Reshaping a nanobody against a DUF937 domain

This site, on a DUF937 domain-containing protein from Hyphomicrobiales, posed a problem of mixed chemistry. Its helices and loops placed leucines and valines close to aspartates and exposed backbone, so a binder had to cover hydrophobic surface without stranding the polar groups beside it. Nothing here was measured: the structures and outcomes all came from computational prediction.

Target sequence: MGILDGLLGNVLSALKGQGSSPEALGETLNKALANTQFGSLDGVLSQLQSSGLGTQVASWLGQGDNLPISADELRSALGNEQLQKLGTQLGIPMDQVGELLAKVLPPTVDKLSPDGMLKPPIGPTPG

Starting nanobody: EVQLVESGGGLVQAGGSLRLSCVASGITLENGAHAWYRQPPGNERDWVATIYRTRLFYADSVKGRFTVSRDNAKNTLYLQMNSLEPEDTATYYCWDKAFRIWGQGTLVTVSS

Modelled complex:
């Protein structure tokens, strides 16, 4: 519980719409995922598809509303060992990683995928 | 300007096959998210398939029968449709996420 006052508290405050950009969230997640077997947000999407959650992922990439994903579905798809590694990288307990991802994956993927970038684009766009 | 142009629709017997093409101009298809949707007569537009980088996604109703692909050299998205049934009759649309644009559609009619 004290760990929640550290990095998770800061991340959740930022995610409540207080200045965090989709690019910054994507960078944070990609850095944390680099030490898991998934390697990146792209790798997480591949694992979710392989686990039967491809419809949800496709909705985040497509037209219209994003289908939700649950913490239990994420735990089942990604596995406890990889969630523990991700939690260590983010500074949060493993049992809260699924809830965090359930909240942030759909909007992050939706906002970062238009340019094929599940890493944030850096710098200004011409024009 | 950014455009998507579908082609390859037509009349086909049940059990047959068609390949649809979507030629893009003004954008590069290589790394983006692109999709096929279809609108059956008198109905809403339904999702069919998505390609994102090398990842392919399909609606349950078309899994195993339809294949989405991309030819980056021709800047063209394809939908290979096999084992067609009358329920596949629809206008098929190509869609680009980055610019949120649709093509004008190509009609596929599957007869019994």
């Amino acid at each position: 519980m004290g760990i929640l006052d550290g990095l998770l508290g800061n991340v959740l405050s930022a995610l409540k719409g207080q200045g965090s950009s989709p690019e910054a969230l994507g960078e944070t997640l990609n850095k944390a995922l680099a030490n898991t077997q998934f390697g990146s947000l792209d790798g997480v999407l591949s694992q979710l598809q392989s686990s039967g959650l491809g419809t949800q992922v496709a909705s985040w990439l497509g037209q219209g509303d994003n289908l939700p994903i649950s913490a239990d579905e994420l735990r089942s798809a990604l596995g406890n060992e990889q969630l523990q590694k991700l939690g260590t990288q983010l500074g949060i307990p493993m049992d809260q990683v699924g809830e965090l991802l359930a909240k942030v994956l759909p909007p992050t993927v939706d906002k970062l995928s238009p340019d094929g970038m599940l890493k944030p684009p850096i710098g200004p766009t011409p024009g | 300007e950014v455009q998507l142009v579908e082609s390859g629709g037509g009349l086909v017997q049940a059990g047959g096959s068609l390949r649809l093409s979507c030629v893009a101009s003004g954008i590069t298809l290589e790394n983006g998210a692109h999709a096929w949707y279809r609108q059956p007569p008198g109905n809403e537009r339904d999702w069919v398939a998505t390609i994102y980088r090398t990842r392919l996604f399909y609606a349950d109703s078309v899994k195993g029968r339809f294949t989405v692909s991309r030819d980056n050299a021709k800047n063209t998205l394809y939908l290979q449709m096999n084992s067609l049934e009358p329920e596949d009759t629809a206008t098929y649309y190509c869609w680009d996420k980055a610019f949120r644009i649709w093509g004008q559609g190509t009609l596929v009619t599957v007869s019994s």

Numbering runs sequentially along each chain, not by an antibody scheme. Every substitution was in the nanobody, and each candidate was compared with the parent sequence, the best design up to that point. Initially, binder Tyr52 and Phe57 in CDR2 met target Leu61, while binder Arg53 and Lys97 paired with target Asp42 and Asp110, respectively. Binder Trp95 and framework Tyr37 and Trp102 surrounded target Gln63.

The model suggested that Asn31→His with Gly32→Lys left affinity lower than before. These CDR1 residues had only grazed the target, Asn31 at Asp115 and Gly116, and Gly32 at Pro114. The candidate could not be placed reliably, and such light contacts did not explain why.

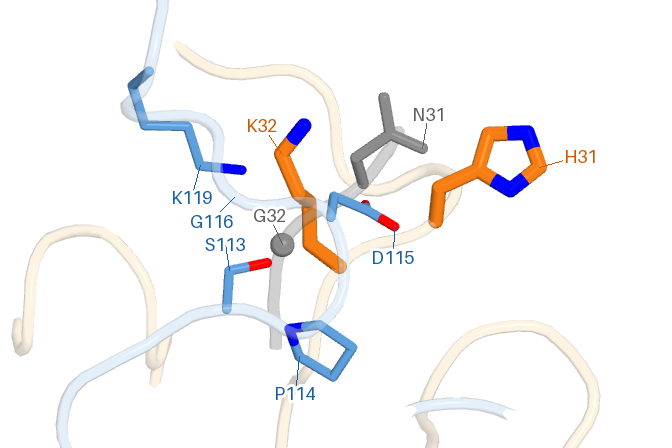
Asn31→His and Gly32→Lys near target Pro114, Asp115 and Gly116, with old side chains gray, new ones orange and target residues blue. These views use one predicted model apiece and draw its polar contacts as dashes; the text goes by what most predictions agree on, which may be fewer bonds.

With Ala33→Trp and Arg55→Gln, engagement was predicted to be severely impaired, and no dependable complex emerged. Ala33 in CDR1 had rested against target Leu61, while Arg55 in CDR2 had touched target Ser46 and hydrogen-bonded to the Asp42 backbone. An indole may have been too large for the alanine's space, although either substitution could have been responsible.

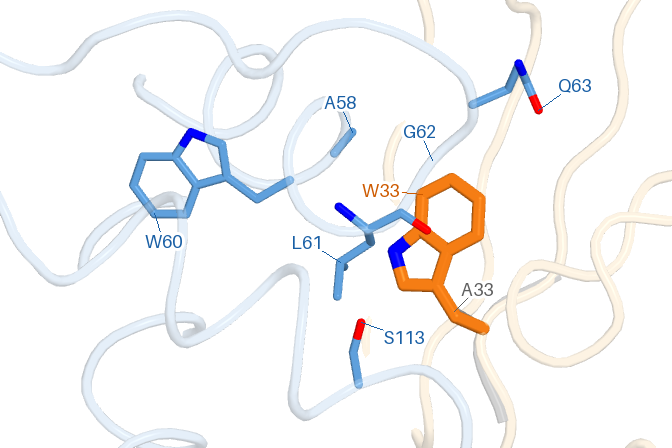
Ala33→Trp laid onto the parent's pose, near target Trp60, Leu61 and Ser113.

The short version for Ala33→Pro with Tyr52→Asn: likely much worse binding. Tyr52 had covered target Leu61 and Gly116, hydrogen-bonding to Asp42 and the Gly116 backbone. Asparagine offers little of that reach or surface, and proline removes a backbone NH. Either might explain why the model found no convincing arrangement.

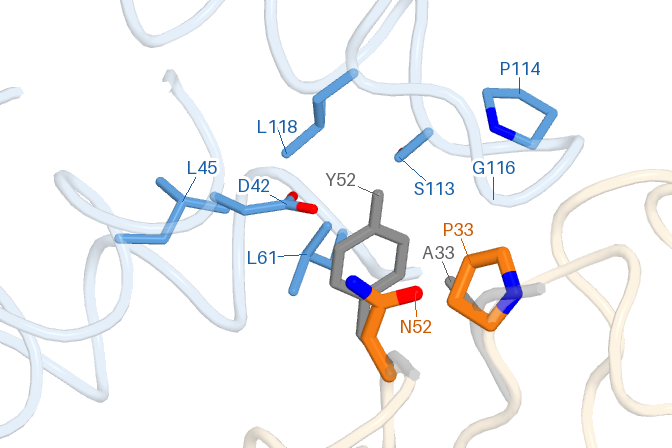
Ala33→Pro and Tyr52→Asn laid onto the parent's pose, near target Asp42, Leu61 and Gly116.

Modelled affinity fell sharply with Phe57→Ser and Ala98→Trp, and the binding mode became uncertain. Phe57 had lain across target Gln49, Gly54, Val57, Ala58 and Leu61, a patch that serine could hardly cover. Ala98 in CDR3 had only brushed target Pro114, but added bulk there may also have mattered.

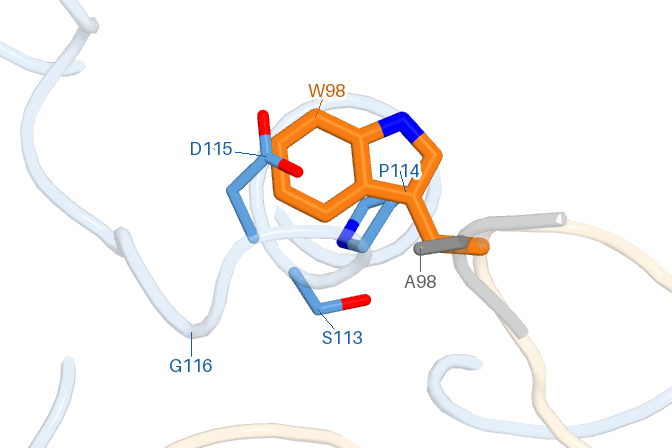
Ala98→Trp laid onto the parent's pose, beside target Ser113, Pro114 and Asp115.

When the binder took on Ala33→Lys and Arg55→Asn, its predicted engagement was greatly weakened, with no reliable placement. Lysine put a long, charged chain where a methyl group had met target Leu61, plausibly a poor match. Asparagine was probably too short to reproduce the arginine's bond to the target Asp42 backbone.

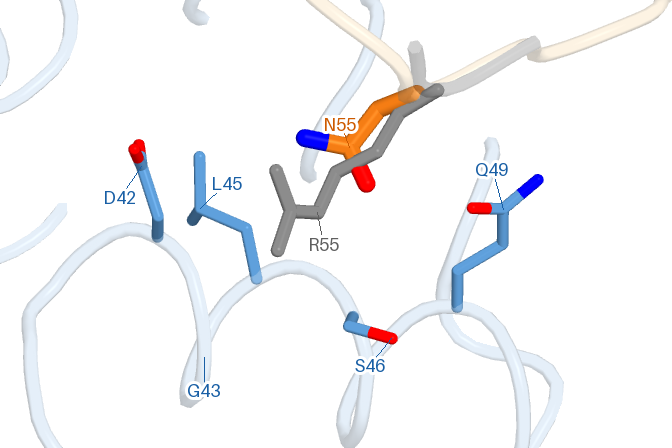
Arg55→Asn laid onto the parent's pose, near target Asp42, Leu45 and Ser46.

For Arg53→Lys with Leu56→Phe, the forecast was worse binding. Arg53 had formed a salt bridge with target Asp42, and Leu56 had bonded to target Gln49 through its backbone. Both interactions remained chemically possible, yet the model could not settle on a complex. Guanidinium geometry may have mattered, or the new ring may have disturbed CDR2.

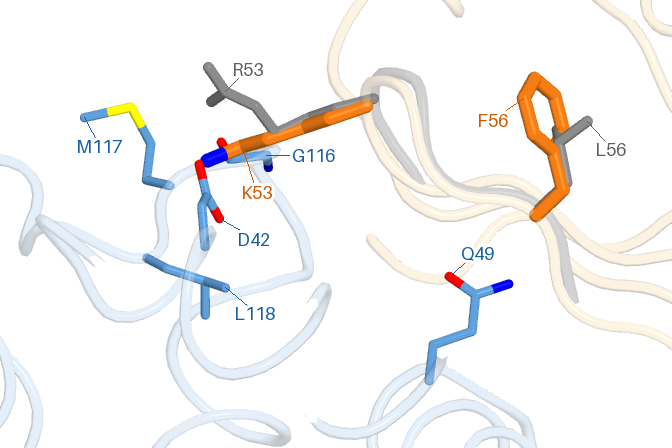
Arg53→Lys and Leu56→Phe laid onto the parent's pose, near target Asp42 and Gln49.

The model indicated that Gly32→Met with Tyr52→Met left affinity far lower, and it gave no trustworthy structure. Methionine kept hydrophobic character near target Leu61 but lacked the tyrosine's flat ring and hydroxyl. Replacing glycine beside target Pro114 may also have restricted CDR1.

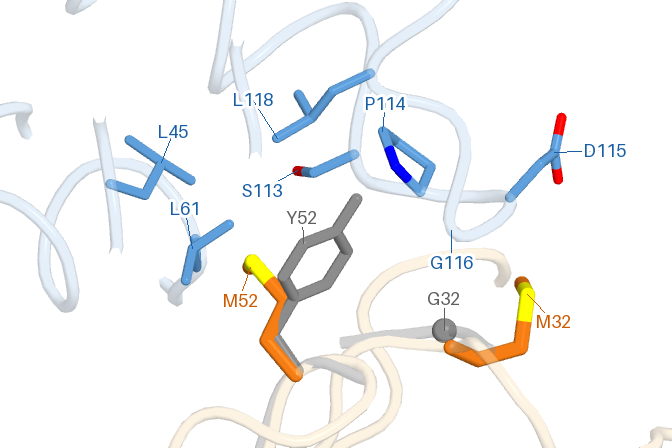
Gly32→Met and Tyr52→Met laid onto the parent's pose, near target Leu61, Pro114 and Gly116.

With Tyr52→Val and Leu56→Met, engagement was expected to suffer badly, and the orientation was unresolved. Because Leu56 had bonded to target Gln49 through its main chain, I suspected the valine more: it was probably too short to span target Leu61 and Gly116.

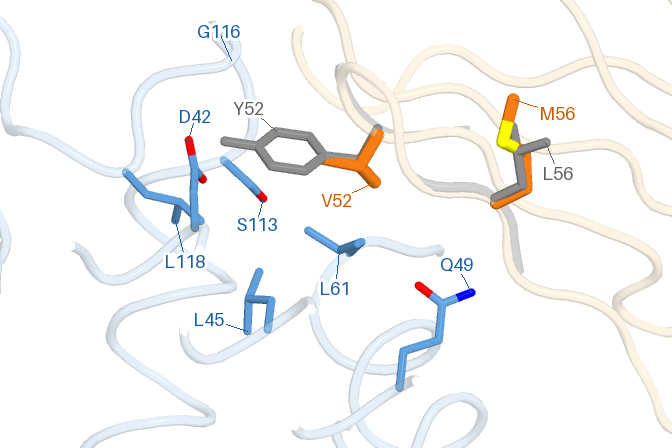
Tyr52→Val and Leu56→Met laid onto the parent's pose, near target Gln49, Leu61 and Gly116.

In short, Gly32→Asn with Tyr52→Asn meant likely much worse binding, again without a credible complex. Gly32 had offered target Pro114 little, whereas Tyr52 had made both polar and nonpolar contacts. The recurring losses suggested that position 52 needed a large ring, though it had never been changed alone.

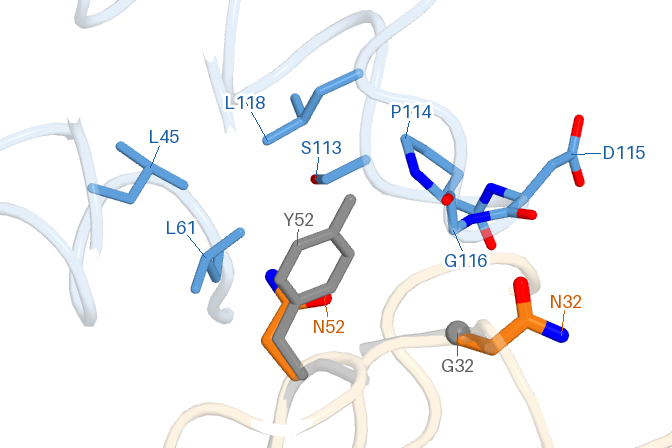
Gly32→Asn and Tyr52→Asn laid onto the parent's pose, near target Leu61, Pro114 and Gly116.

The model put affinity far lower for Phe57→Trp with Trp95→Tyr and could not position the binder with confidence. Phe57 had fitted against target Val57, Ala58 and Leu61, while Trp95 had covered target Gly62 and Gln63 and hydrogen-bonded to the latter. Both replacements were aromatic, so ring size and shape probably mattered at one position or both.

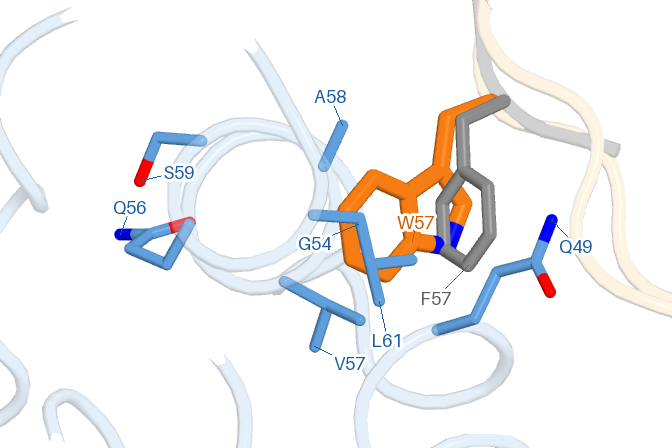
Phe57→Trp laid onto the parent's pose, near target Gln49, Val57, Ala58 and Leu61.

With Arg55→Leu and Ala98→Gly, engagement was predicted to be enhanced, and this candidate became the parent sequence. Leu55 gave up the hydrogen bond to the target Asp42 backbone, kept contact with Ser46 and added Leu45. Gly98 only skimmed target Leu112, Ser113 and Pro114. The new leucine-to-leucine contact seemed the likelier source of the gain, although the substitutions were not separated.

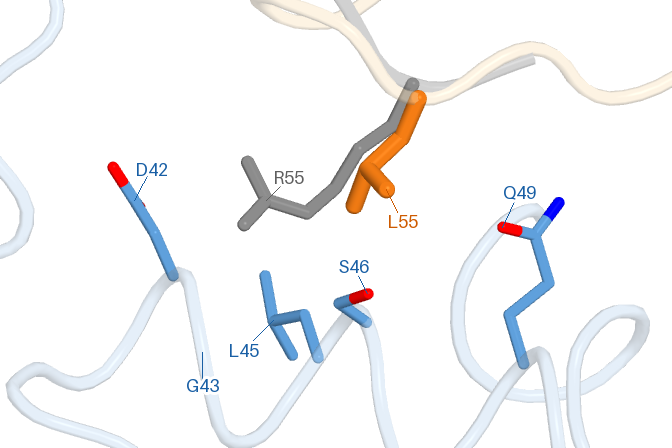
Arg55→Leu beside target Asp42, Leu45 and Ser46.

The verdict on Tyr52→Ser with Phe99→Asn was likely much worse binding, with no well-defined complex. In the new parent, Tyr52 had hydrogen-bonded to target Asp42 and contacted Leu61, Leu112 and Leu118, while Phe99 in CDR3 had leaned on target Pro114. Small polar side chains presumably left those hydrophobic surfaces uncovered.

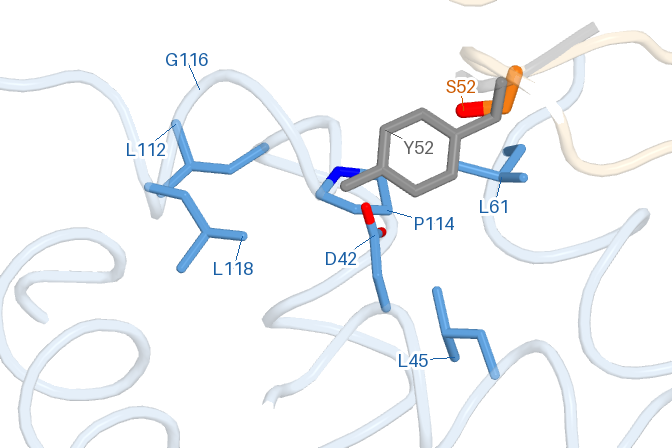
Tyr52→Ser near target Asp42, Leu61, Leu112 and Leu118.

The model suggested that Ile27→Phe with Tyr52→Trp left affinity higher, and both were carried forward. Trp52 lost the hydrogen bond to target Asp42 but nestled against Leu45, Leu61, Leu112 and Ser113, surroundings that should suit a broad indole. Phe27 in CDR1 grazed target Lys119 and Pro120, where isoleucine had made no consistent contact. The binder also shifted: its Ala33 formed a backbone-to-backbone bond with target Ser113, its Lys97 met that same serine, and its Leu55 reached target Asp42. The gain may therefore have reflected the whole reseating.

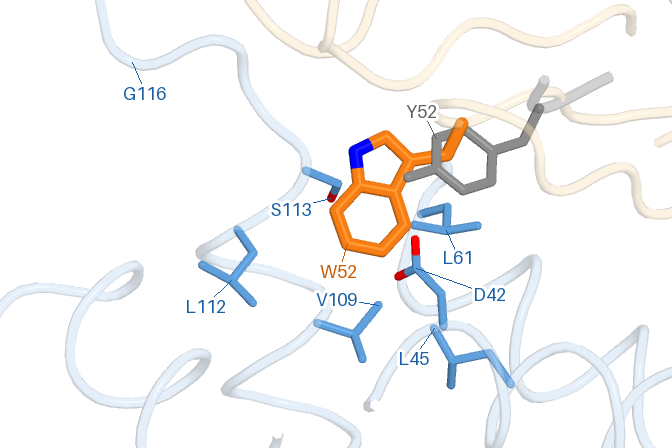
Tyr52→Trp among target Leu45, Leu61, Val109, Leu112 and Ser113.

When the binder took on Thr28→Leu and Arg53→Tyr, its modelled engagement was heavily impaired. Thr28 had touched target Lys119, but leucine found no steady partner. Tyr53 traded the salt bridge with target Asp42 for contact with Met117, which binder Trp52 now also touched. The added nonpolar contact apparently could not make up for what was lost.

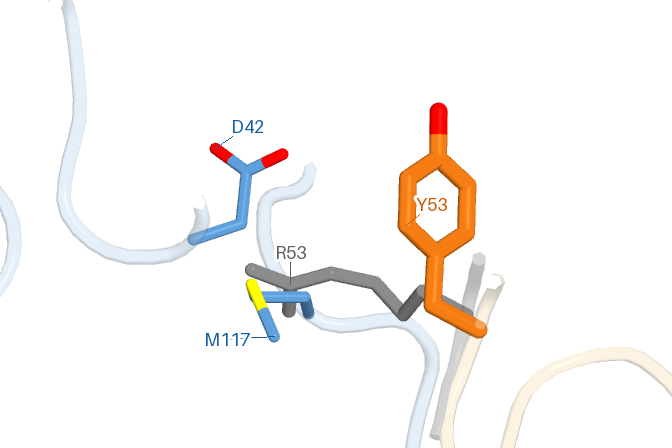
Arg53→Tyr with target Asp42 and Met117.

The short version for Phe27→Gly with Lys97→Trp: likely much worse binding, and no reliable structure. Phe27 had been peripheral, but Lys97 in CDR3 had formed a salt bridge with target Asp110 and hydrogen-bonded to Ser113 and the backbones of Trp60 and Asp110. Tryptophan could hardly replace an ammonium group in that network, making it the stronger suspect.

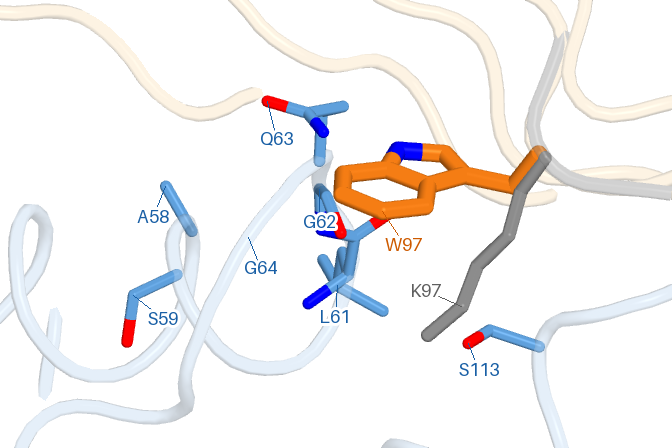
Lys97→Trp laid onto the parent's pose, near target Leu61, Gly62 and Ser113.

Predicted affinity dropped steeply with Phe27→Trp and Arg53→Phe, and the model could not place the candidate securely. Phe27 had made only glancing contact with target Lys119 and Pro120. Phenylalanine at 53 could not pair with target Asp42, so this result strengthened the case for arginine without isolating it.

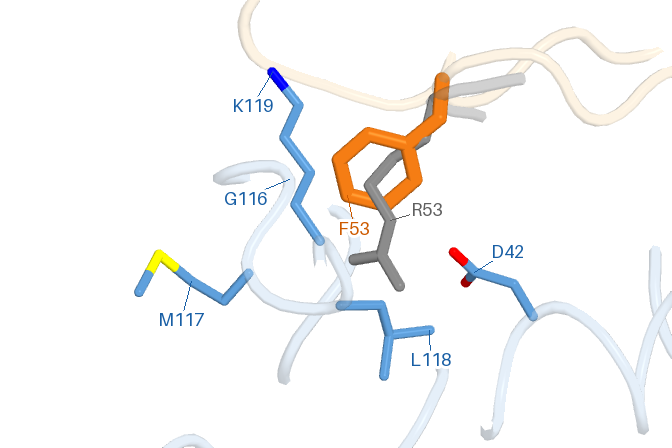
Arg53→Phe near target Asp42, Gly116 and Met117.

With Glu30→Arg and Gly98→Ala, engagement was expected to improve, and this became the parent sequence. Glu30 in CDR1 had only brushed target Lys119, whereas Arg30 ran along target Asp115, Gly116 and Met117 and formed a salt bridge with the aspartate. The restored Ala98 sat against target Pro114, which glycine had merely skimmed. Binder Thr28 gained a backbone-to-backbone bond with target Met117, and the backbone of binder Asn31 bonded to target Asp115. Together the substitutions seemed to fasten the binder along this loop.

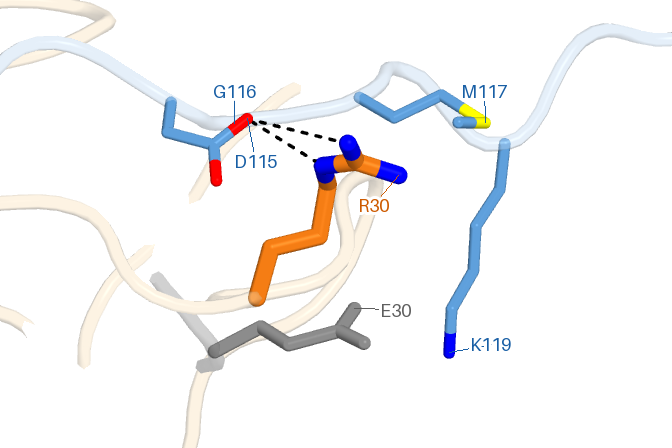
Glu30→Arg beside target Asp115, Gly116, Met117 and Lys119.

For Arg30→Glu with Leu55→Met, the outlook was likely worse binding. Met55 kept the leucine's contacts with target Asp42 and Leu45. Glu30, however, made no lasting contact, and both the salt bridge and the bond from binder Asn31 to target Asp115 disappeared. That pointed to the charge reversal, though methionine may have contributed.

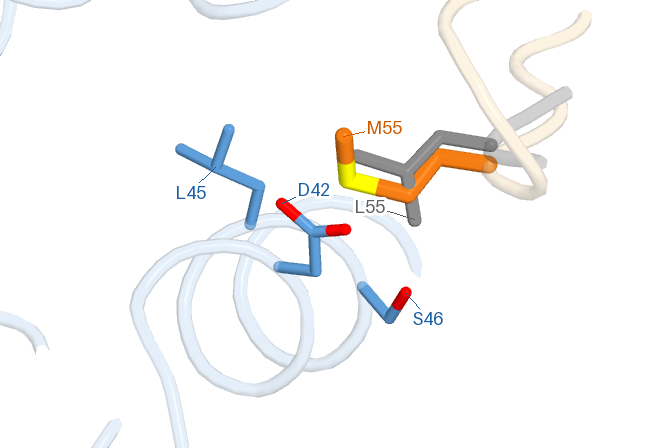
Leu55→Met beside target Asp42, Leu45 and Ser46.

The model suggested that Phe27→Tyr with Leu29→Ile left affinity about where it was, so the parent was kept. Phe27 had grazed target Met117, Leu118 and Lys119, and Leu29 had grazed target Asp115 and Gly116; neither replacement held a contact. Binder Gly26 and Thr28 lost their backbone bonds to target Lys119 and Met117, and Arg30 lost some contact with target Asp115. Perhaps in compensation, binder Trp52 bonded to the target Asp115 backbone and binder Arg53 met target Gly116.

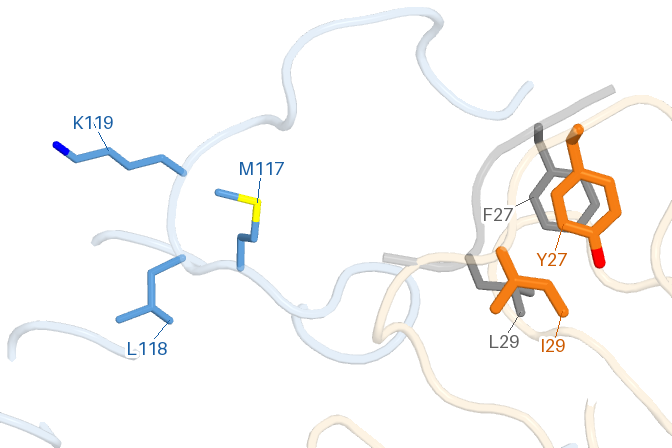
Phe27→Tyr and Leu29→Ile near target Met117, Leu118 and Lys119.

The best design overall carried Ile27→Phe, Glu30→Arg, Tyr52→Trp and Arg55→Leu, with position 98 back at alanine. It was predicted to bind far better than the starting nanobody, through a confidently modelled interface.

Final sequence: EVQLVESGGGLVQAGGSLRLSCVASGFTLRNGAHAWYRQPPGNERDWVATIWRTLLFYADSVKGRFTVSRDNAKNTLYLQMNSLEPEDTATYYCWDKAFRIWGQGTLVTVSS

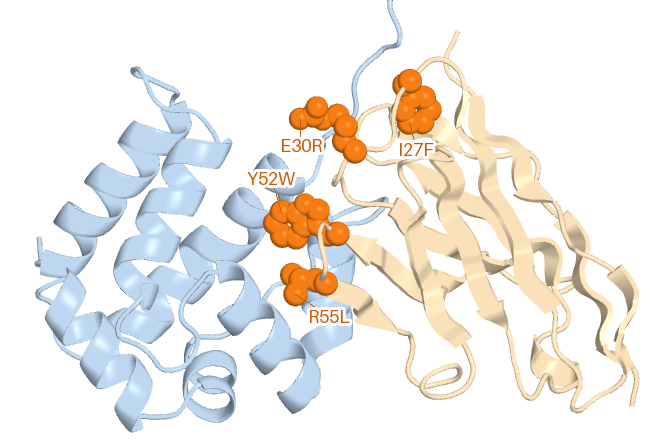
The final complex, with the target pale blue, the binder pale orange and side chains that differ from the start as orange spheres.

The predictions favored a hydrophobic center built from binder Trp52, against target Leu45, Leu61, Val109, Leu112 and Ser113, with binder Leu55 on target Leu45 and binder Phe57 on target Gln49, Val57 and Leu61. Around it they favored a positive partner for each nearby aspartate: binder Arg53 for target Asp42, Lys97 for Asp110 and Arg30 for Asp115. CDR1 added backbone bonds along the target stretch from Ser113 to Lys119, with a small Ala33 fitting against target Leu61. Binder Trp95, Tyr37 and Trp102 held target Gln63, while binder Ala98 met target Pro114 and binder Phe99 covered target Gly116 and Leu118.

The predictions argued against non-aromatic residues at binder position 52, anything large at 33, an acid at 30, and replacing Gly32, Arg53, Phe57, Trp95 or Lys97. Because substitutions always came in pairs, these preferences remained inferences about individual positions, but together they favored closely fitted nonpolar side chains on the target's leucines and basic ones at its aspartates.